A review of minibinder variants against a Thermoprotei B box-type domain-containing protein

Target sequence, possibly a single domain of the protein: MEYLGKCEICGKENVELYKCRVCGRRVCREHFRWDKGICVTCEETMCEVCGRKLAVGYCARCGRLVCEDCSVERGPALLCIDCYRKLGTTP

Starting minibinder, 92 residues: SKRKRLINNEIYRIIRSLLDMKEGISEKDLKRIKRMVREIEVMMNVEAGMSKGEDLRELFRREISERIEELLELFEKNGLSVEEAKRVFGVN

Modelled complex:
């Protein structure tokens, strides 16, 4: 017996489902990224520095999506680790 | 285009202020709430920047709504105003 169901991204029924490792949604093959094990909506909000965690903001200098691990808070702004290093503020 | 992304902490700043005024929130719940708020705000900005005709836009809106519902449960658990959170995220 095959496990068939409804894709939680597009609503297509009676298709094979794959579980996203980040959000847990069951999605069809068209909306699942096999190499990363995530659904397309998580891929669209993934950290552009490491590619492994969801972003918590955009870098105020370069505009990239960055997760908690790849960013530093500087006052009200969020900077990616690359832009933070360019400031040269850490002795 | 990218100018919109540079103003990315507006909702988080408001929620952070509400969190600062509330006592008794566990460190685990506080950290989780902050992360969820930031992630949802990013999702909202990504959705707003999607091109007309992108297949995922409607389902992205649905995912945002579901993540907000999860956050509201954490608000209720910790005695935070669900109504203020709804107003901040622009939901009914």

The site combined a target strand carrying V56, G57 and Y58, a helical patch at V40, T41 and T45, a loop at I9 and C10, and the charged residues R25, E68 and E73. In the starting binder, helix 1 reached target Y58, helix 2 lay across the strand, and helix 3 covered the helical patch, the loop and target R25. All structures and binding changes described here were computed, and none was measured in the lab. Each variant was made from the current lead, meaning the best binder so far, and compared with it.

Variant 1. The substitution was R to H at position 35, in helix 2, where the arginine rested against target E68. It was predicted to destabilize the complex and was dropped. No reliable binding arrangement emerged, but a shorter, mostly neutral histidine would plausibly be a poorer partner for the glutamate.

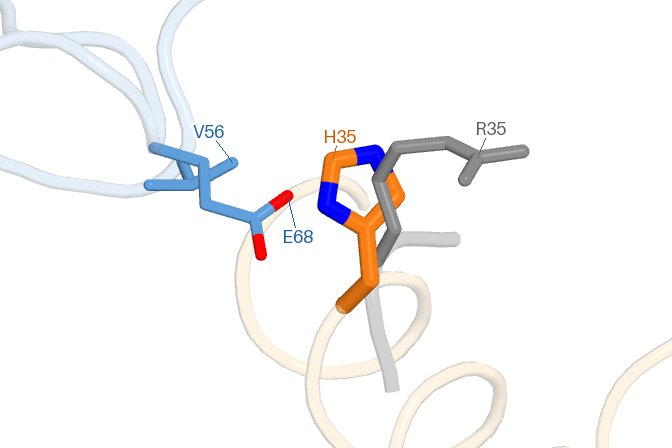
R to H at binder position 35 near target V56 and E68, with the old side chain in gray, the new one in orange and target residues in blue. Only one of the repeated predictions is pictured each time, with dashes for its possible hydrogen bonds; the discussion ignores those that don't recur across predictions.

Variant 2. Position 38, also in helix 2, went from R to Y. The arginine lay against target V56 and formed a salt bridge with target E73. Affinity was expected to fall, and the starting design remained the current lead. The variant could not be placed with confidence. Tyrosine might cover a valine, but it could not replace the charge pairing.

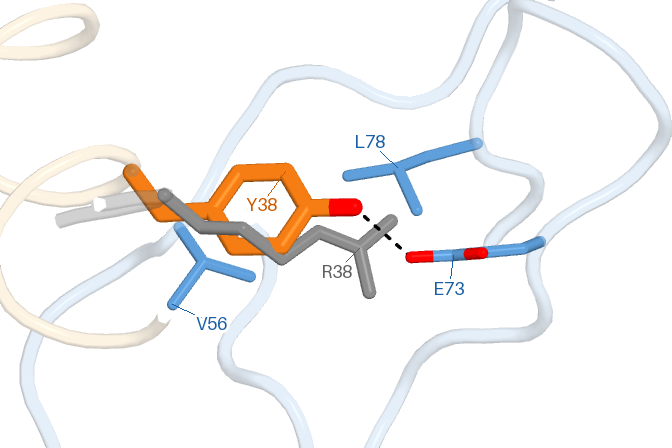
R to Y at binder position 38, with target V56, E73 and L78.

Variant 3. R to W at position 38 was combined with E to M at position 39. The arginine engaged target V56 and E73, while the glutamate only grazed target L54, A55 and V56. The pair was predicted to destabilize the complex and was not kept. Its contacts were uncertain. Loss of the salt bridge was a possible cause, although this variant could not separate the two substitutions.

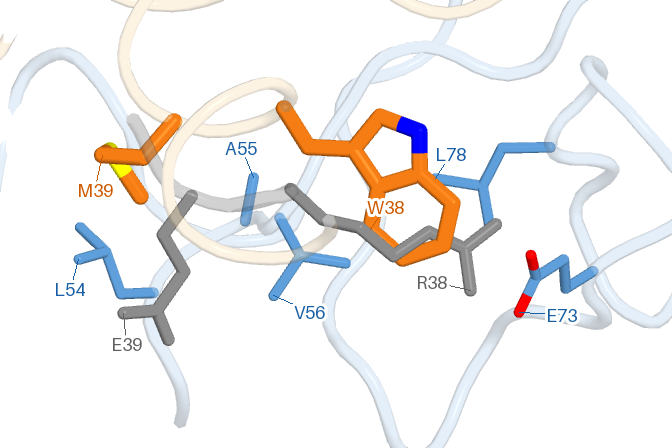
R to W at binder position 38 and E to M at 39, with target L54, A55, V56, E73 and L78.

Variant 4. In helix 3, L to Q at position 56 replaced a leucine that sat against target V40. The prediction was reduced affinity, so leucine stayed. The modelled complex was too uncertain to interpret, but a polar amide probably made a poor substitute in a hydrophobic contact with valine.

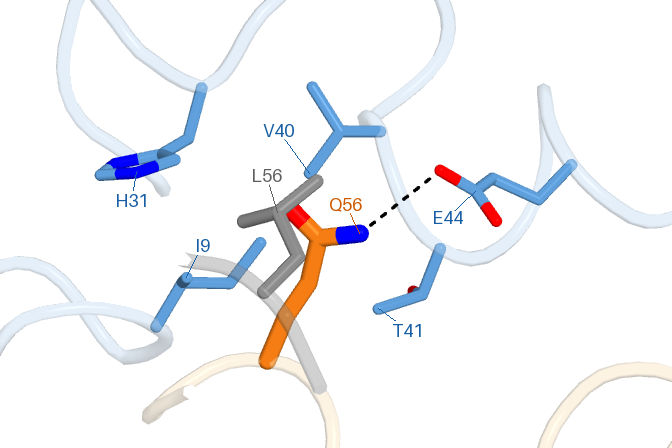
L to Q at binder position 56, with target I9, H31, V40, T41 and E44.

Variant 5. R to T at position 38 put a small side chain where arginine had spanned target V56 and E73. This was expected to reduce affinity and was set aside. No dependable geometry resulted. Threonine lacks both the reach and the charge of arginine, and its branching near the backbone may also have suited the helix less well.

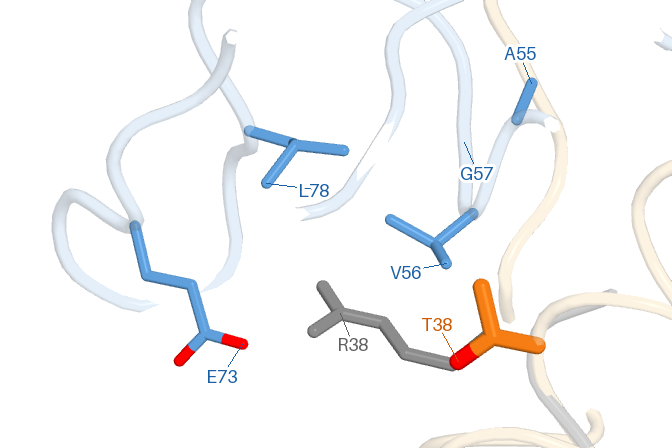
R to T at binder position 38, superimposed on the earlier design's pose, with target A55, V56, G57, E73 and L78.

Variant 6. In helix 1, R to F at position 5 changed a residue that leaned on target Y58. Predicted affinity was essentially unchanged, and the current lead stood. The phenylalanine found no lasting partner. Binder I7 now met target Y58, while binder V42 lost its contact with target T45. The arginine's contact therefore seemed dispensable, perhaps because I7 could stand in for it.

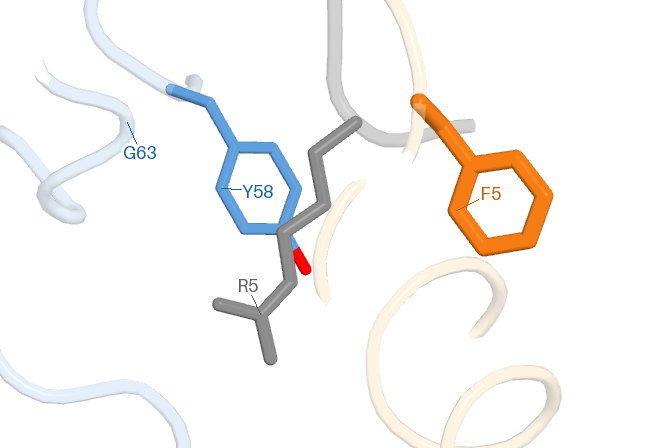
R to F at binder position 5, with target Y58 and G63.

Variant 7. R to F at position 38 offered target V56 and E73 a nonpolar ring in place of their arginine partner. The substitution was predicted to destabilize the complex and was discarded. Its placement on the target was unresolved. As with tyrosine, hydrophobic surface apparently did not make up for the missing positive charge.

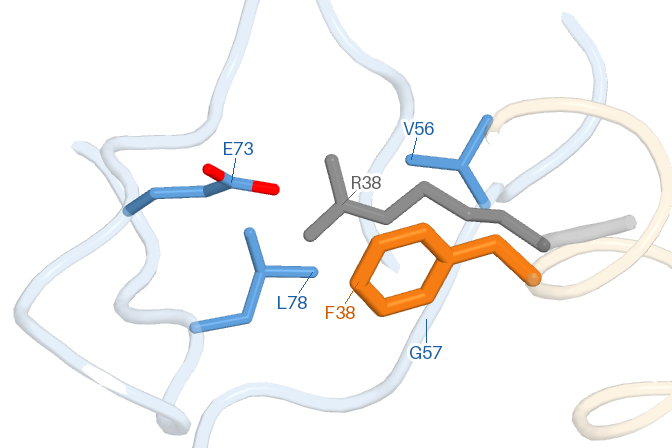
R to F at binder position 38, with target V56, G57, E73 and L78.

Variant 8. R to K at position 5 came with F to L at position 60, in helix 3. The arginine had touched target Y58, and the phenylalanine target T41 and T45. Together they were predicted to stabilize the complex, and this variant became the current lead. Binder K5 made no persistent contact, L60 kept only target T41, and binder V42 lost target T45. Leucine may have fitted the helical patch more easily, but the contacts did not explain the gain, and neither substitution was tested alone.

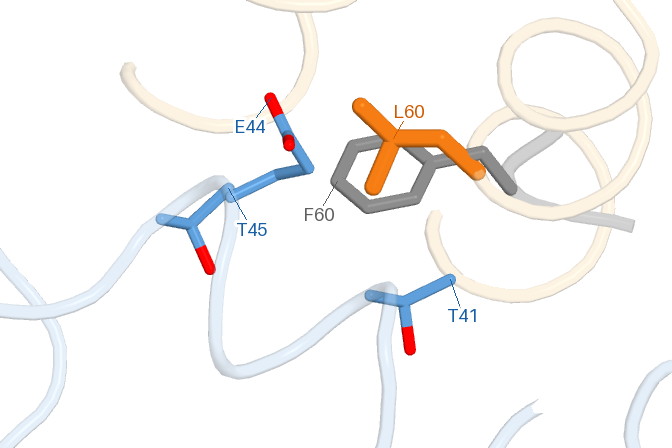
F to L at binder position 60, with target T41, E44 and T45.

Variant 9. L to Y at position 59 enlarged a helix 3 residue that, in the current lead, nestled against target I9 and H31. It was expected to reduce affinity and was not adopted. The tyrosine contacted target E8, I9 and R25, hydrogen bonding to the last, and the binder shifted. Binder R13, V42 and V46 gained contacts with target P76, T45 and E44, respectively, while binder E39, V42 and M43 lost target L54, A55 and T45. The larger ring probably could not fit without disturbing how helix 2 sat.

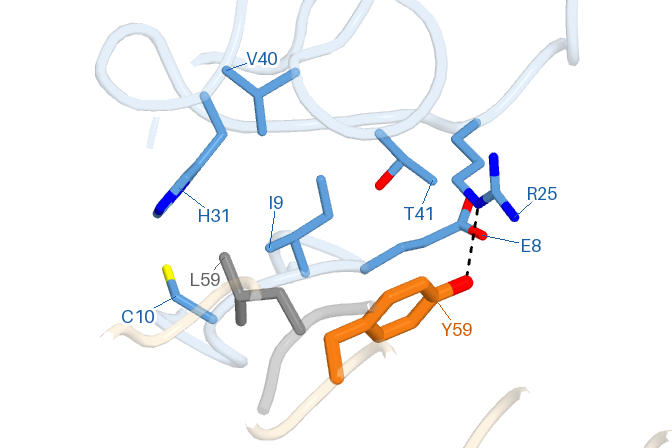
L to Y at binder position 59, with target E8, I9, C10, R25, H31, V40 and T41.

Variant 10. R to W at position 38 was now made alone, replacing the arginine that still met target V56 and E73. A large loss of affinity was predicted, and arginine was retained. There was no trustworthy model of the new contacts. Since small and bulky neutral residues had all fared poorly here, the lost salt bridge was the likeliest common cause.

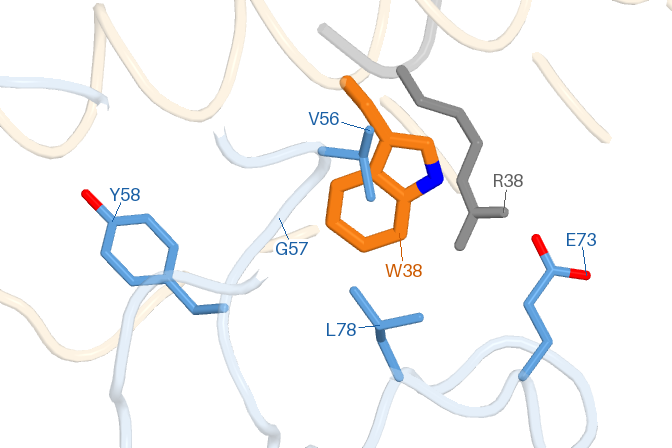
R to W at binder position 38, with target V56, G57, Y58, E73 and L78.

Variant 11. E to D at position 39 was paired with R to V at position 62, in helix 3. In the current lead, the glutamate rested on target L54 and the arginine hydrogen bonded to the backbone of target I9. The combination was predicted to destabilize the complex severely, and neither was kept. The binding mode was uncertain. Aspartate may have been too short to reach the leucine, and a valine side chain cannot donate a hydrogen bond, so either could have been responsible.

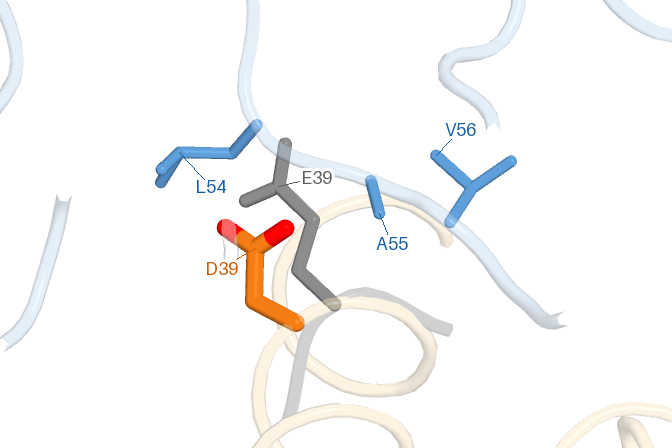
E to D at binder position 39, with target L54, A55 and V56.

Variant 12. E to Q at position 39 exchanged the acid lying on target L54 for an amide of similar size. This was expected to enhance affinity and was carried into the current lead. Glutamine kept the same contact, so no new interaction accounted for the result. A neutral group may simply have been cheaper to shield from water beside a leucine.

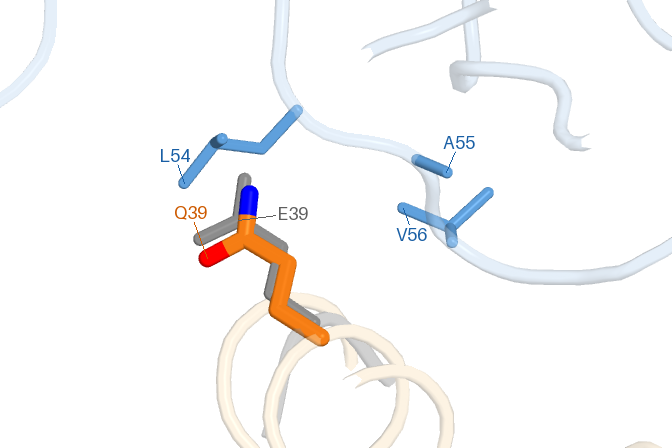
E to Q at binder position 39, with target L54, A55 and V56.

Variant 13. V to I at position 46 lengthened a helix 2 side chain that touched target T45. The predicted stability of the complex stayed about level, and valine remained. Isoleucine held target T45 and reached target L65, while binder R38 picked up target L78. There seemed to be room for the extra carbon, but little benefit in filling it.

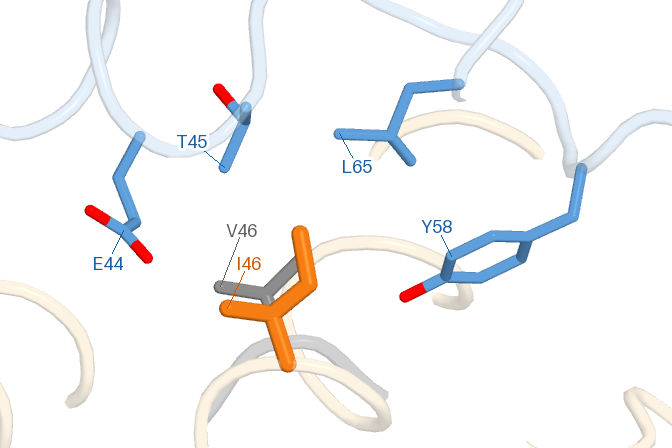
V to I at binder position 46, with target E44, T45, Y58 and L65.

Variant 14. Y to N at position 12 removed a helix 1 ring that only brushed target E73. No appreciable change in affinity was expected, and the substitution was not taken forward. Asparagine had no consistent target contact, which suggested that this position contributed little.

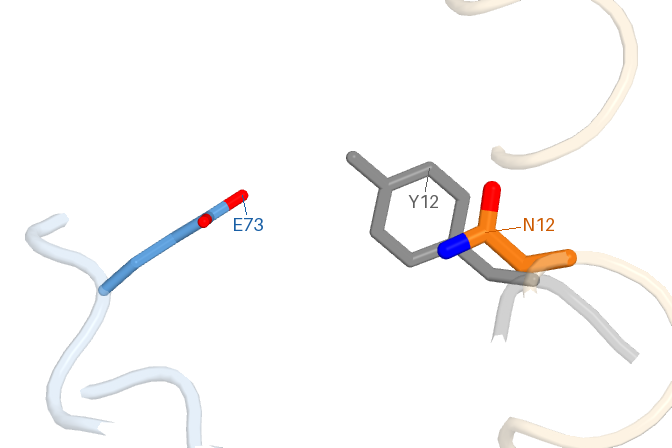
Y to N at binder position 12, with target E73.

Variant 15. N to K at position 9, in helix 1, accompanied Q to L at position 39. The asparagine lightly touched target P76, and the glutamine lay on target L54. Predicted affinity dropped sharply, leaving the current lead in place. With no credible arrangement to inspect, the cause stayed open. Leucine against leucine might look attractive, but its effect could not be separated from that of the lysine.

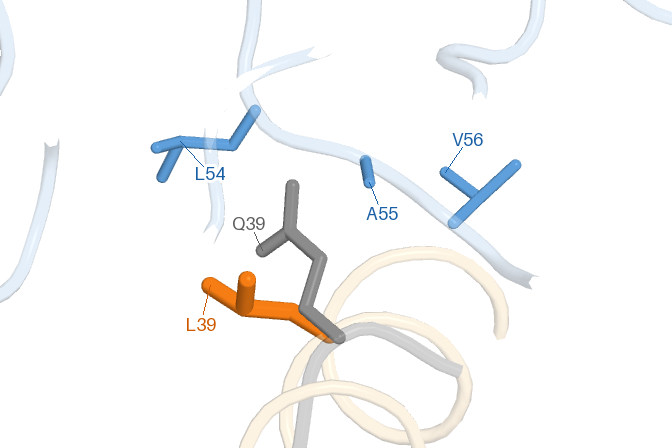
Q to L at binder position 39, with target L54, A55 and V56.

Variant 16. R to M at position 67 altered a helix 3 residue in marginal contact with target C23 and L54. It was predicted to destabilize the complex greatly and was rejected. Methionine made no sustained contact, and so small a difference did not explain so large an effect. The arginine may have mattered through longer-range electrostatics or by supporting the binder's own fold.

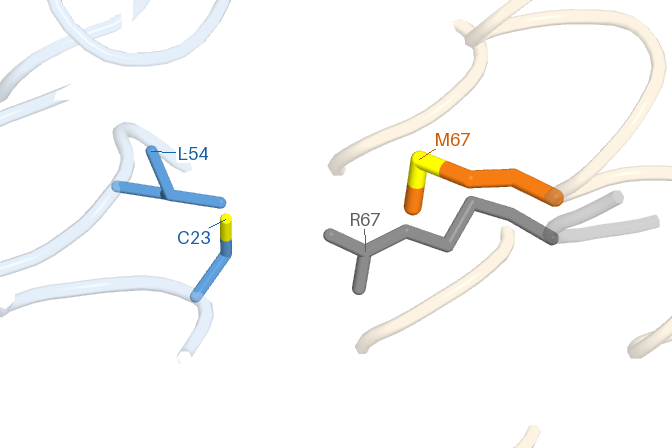
R to M at binder position 67, with target C23 and L54.

Variant 17. N to T at position 8 replaced a helix 1 asparagine that lay against target G57 and Y58 and hydrogen bonded to the Y58 backbone. The complex was predicted to be about as stable as before, and asparagine stayed. Threonine did not engage the target consistently. The hydrogen bond apparently added little, perhaps because water could replace it.

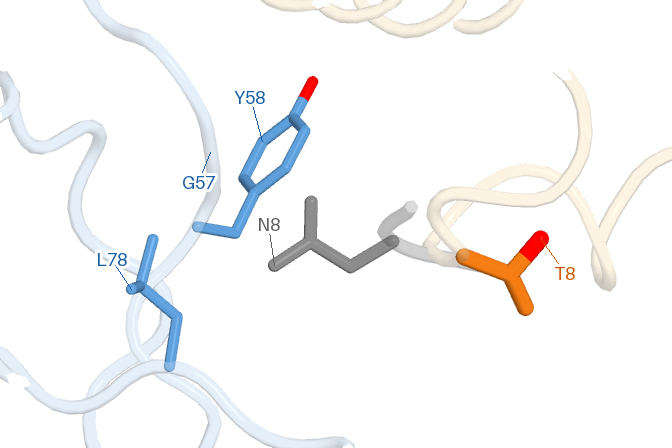
N to T at binder position 8, with target G57, Y58 and L78.

Variant 18. In helix 2, N to V at position 45 changed another residue resting on target Y58. The expected effect was reduced affinity, so the current lead was unchanged. Valine only skimmed the tyrosine, probably because its shorter, branched side chain could not follow the ring as asparagine had.

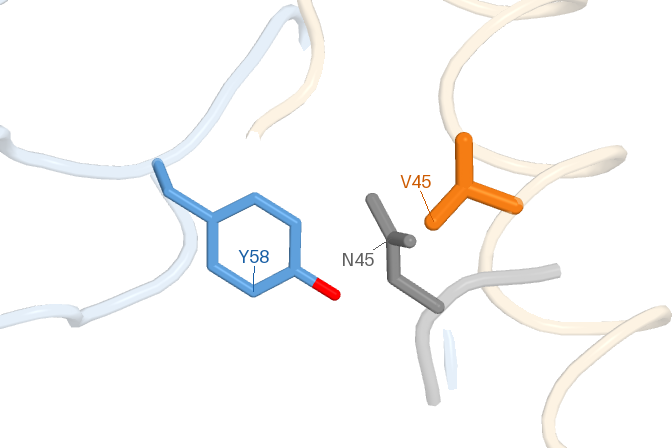
N to V at binder position 45, with target Y58.

Variant 19. E to R at position 66 reversed a charge in helix 3. The glutamate had formed a salt bridge with target R25 in the starting design but scarcely reached it in the current lead. The substitution was predicted to stabilize the complex strongly and was kept. The new arginine hydrogen bonded to the backbone of target E8 and lay against target R25, while binder E70 gained a salt bridge to R25. These interactions plausibly outweighed the repulsion between the neighboring arginines.

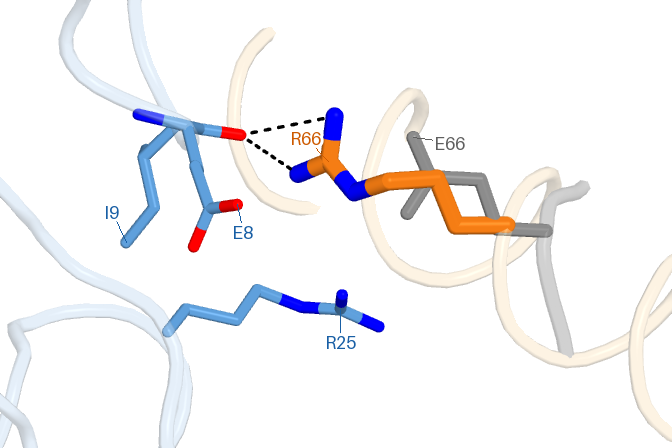
E to R at binder position 66, with target E8, I9 and R25.

Variant 19 was the best design overall, with a confidently modelled interface and much higher predicted affinity than the start. It carried R to K at position 5, E to Q at 39, F to L at 60 and E to R at 66.

Final sequence: SKRKKLINNEIYRIIRSLLDMKEGISEKDLKRIKRMVRQIEVMMNVEAGMSKGEDLRELLRREISRRIEELLELFEKNGLSVEEAKRVFGVN

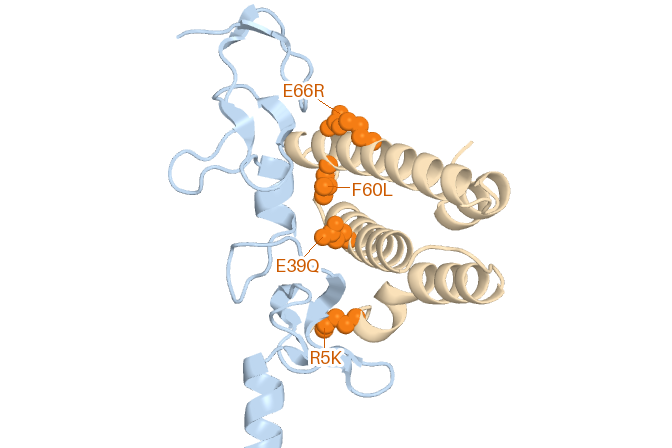
The whole final complex, with the target in pale blue, the binder in pale orange and side chains that differ from the start as orange spheres.

The predictions favored an interface carried by binder helices 2 and 3, whereas helix 1 tolerated single substitutions at positions 5, 8 and 12. On helix 2, they favored arginines at 35 and 38 for target E68 and E73, glutamine over glutamate at 39 beside target L54, and asparagine over valine at 45 against target Y58. Valine or isoleucine served at 46 against target T45. Binder V42 covered target A55, V56 and G57 but was never varied.

On helix 3, the predictions favored leucines at 56 and 59, facing target V40 and the I9 loop. Leucine at 60 met target T41, although its benefit was seen only together with lysine at 5. Around target R25, they favored mixed charges: arginine at 66 reaching the target E8 backbone, arginine retained at 67, and the unvaried glutamates at 63 and 70 supplying salt bridges. The changes to avoid, by these predictions, were removing the arginines at 35, 38 or 67, putting a polar side chain at 56, and introducing a bulky ring at 59.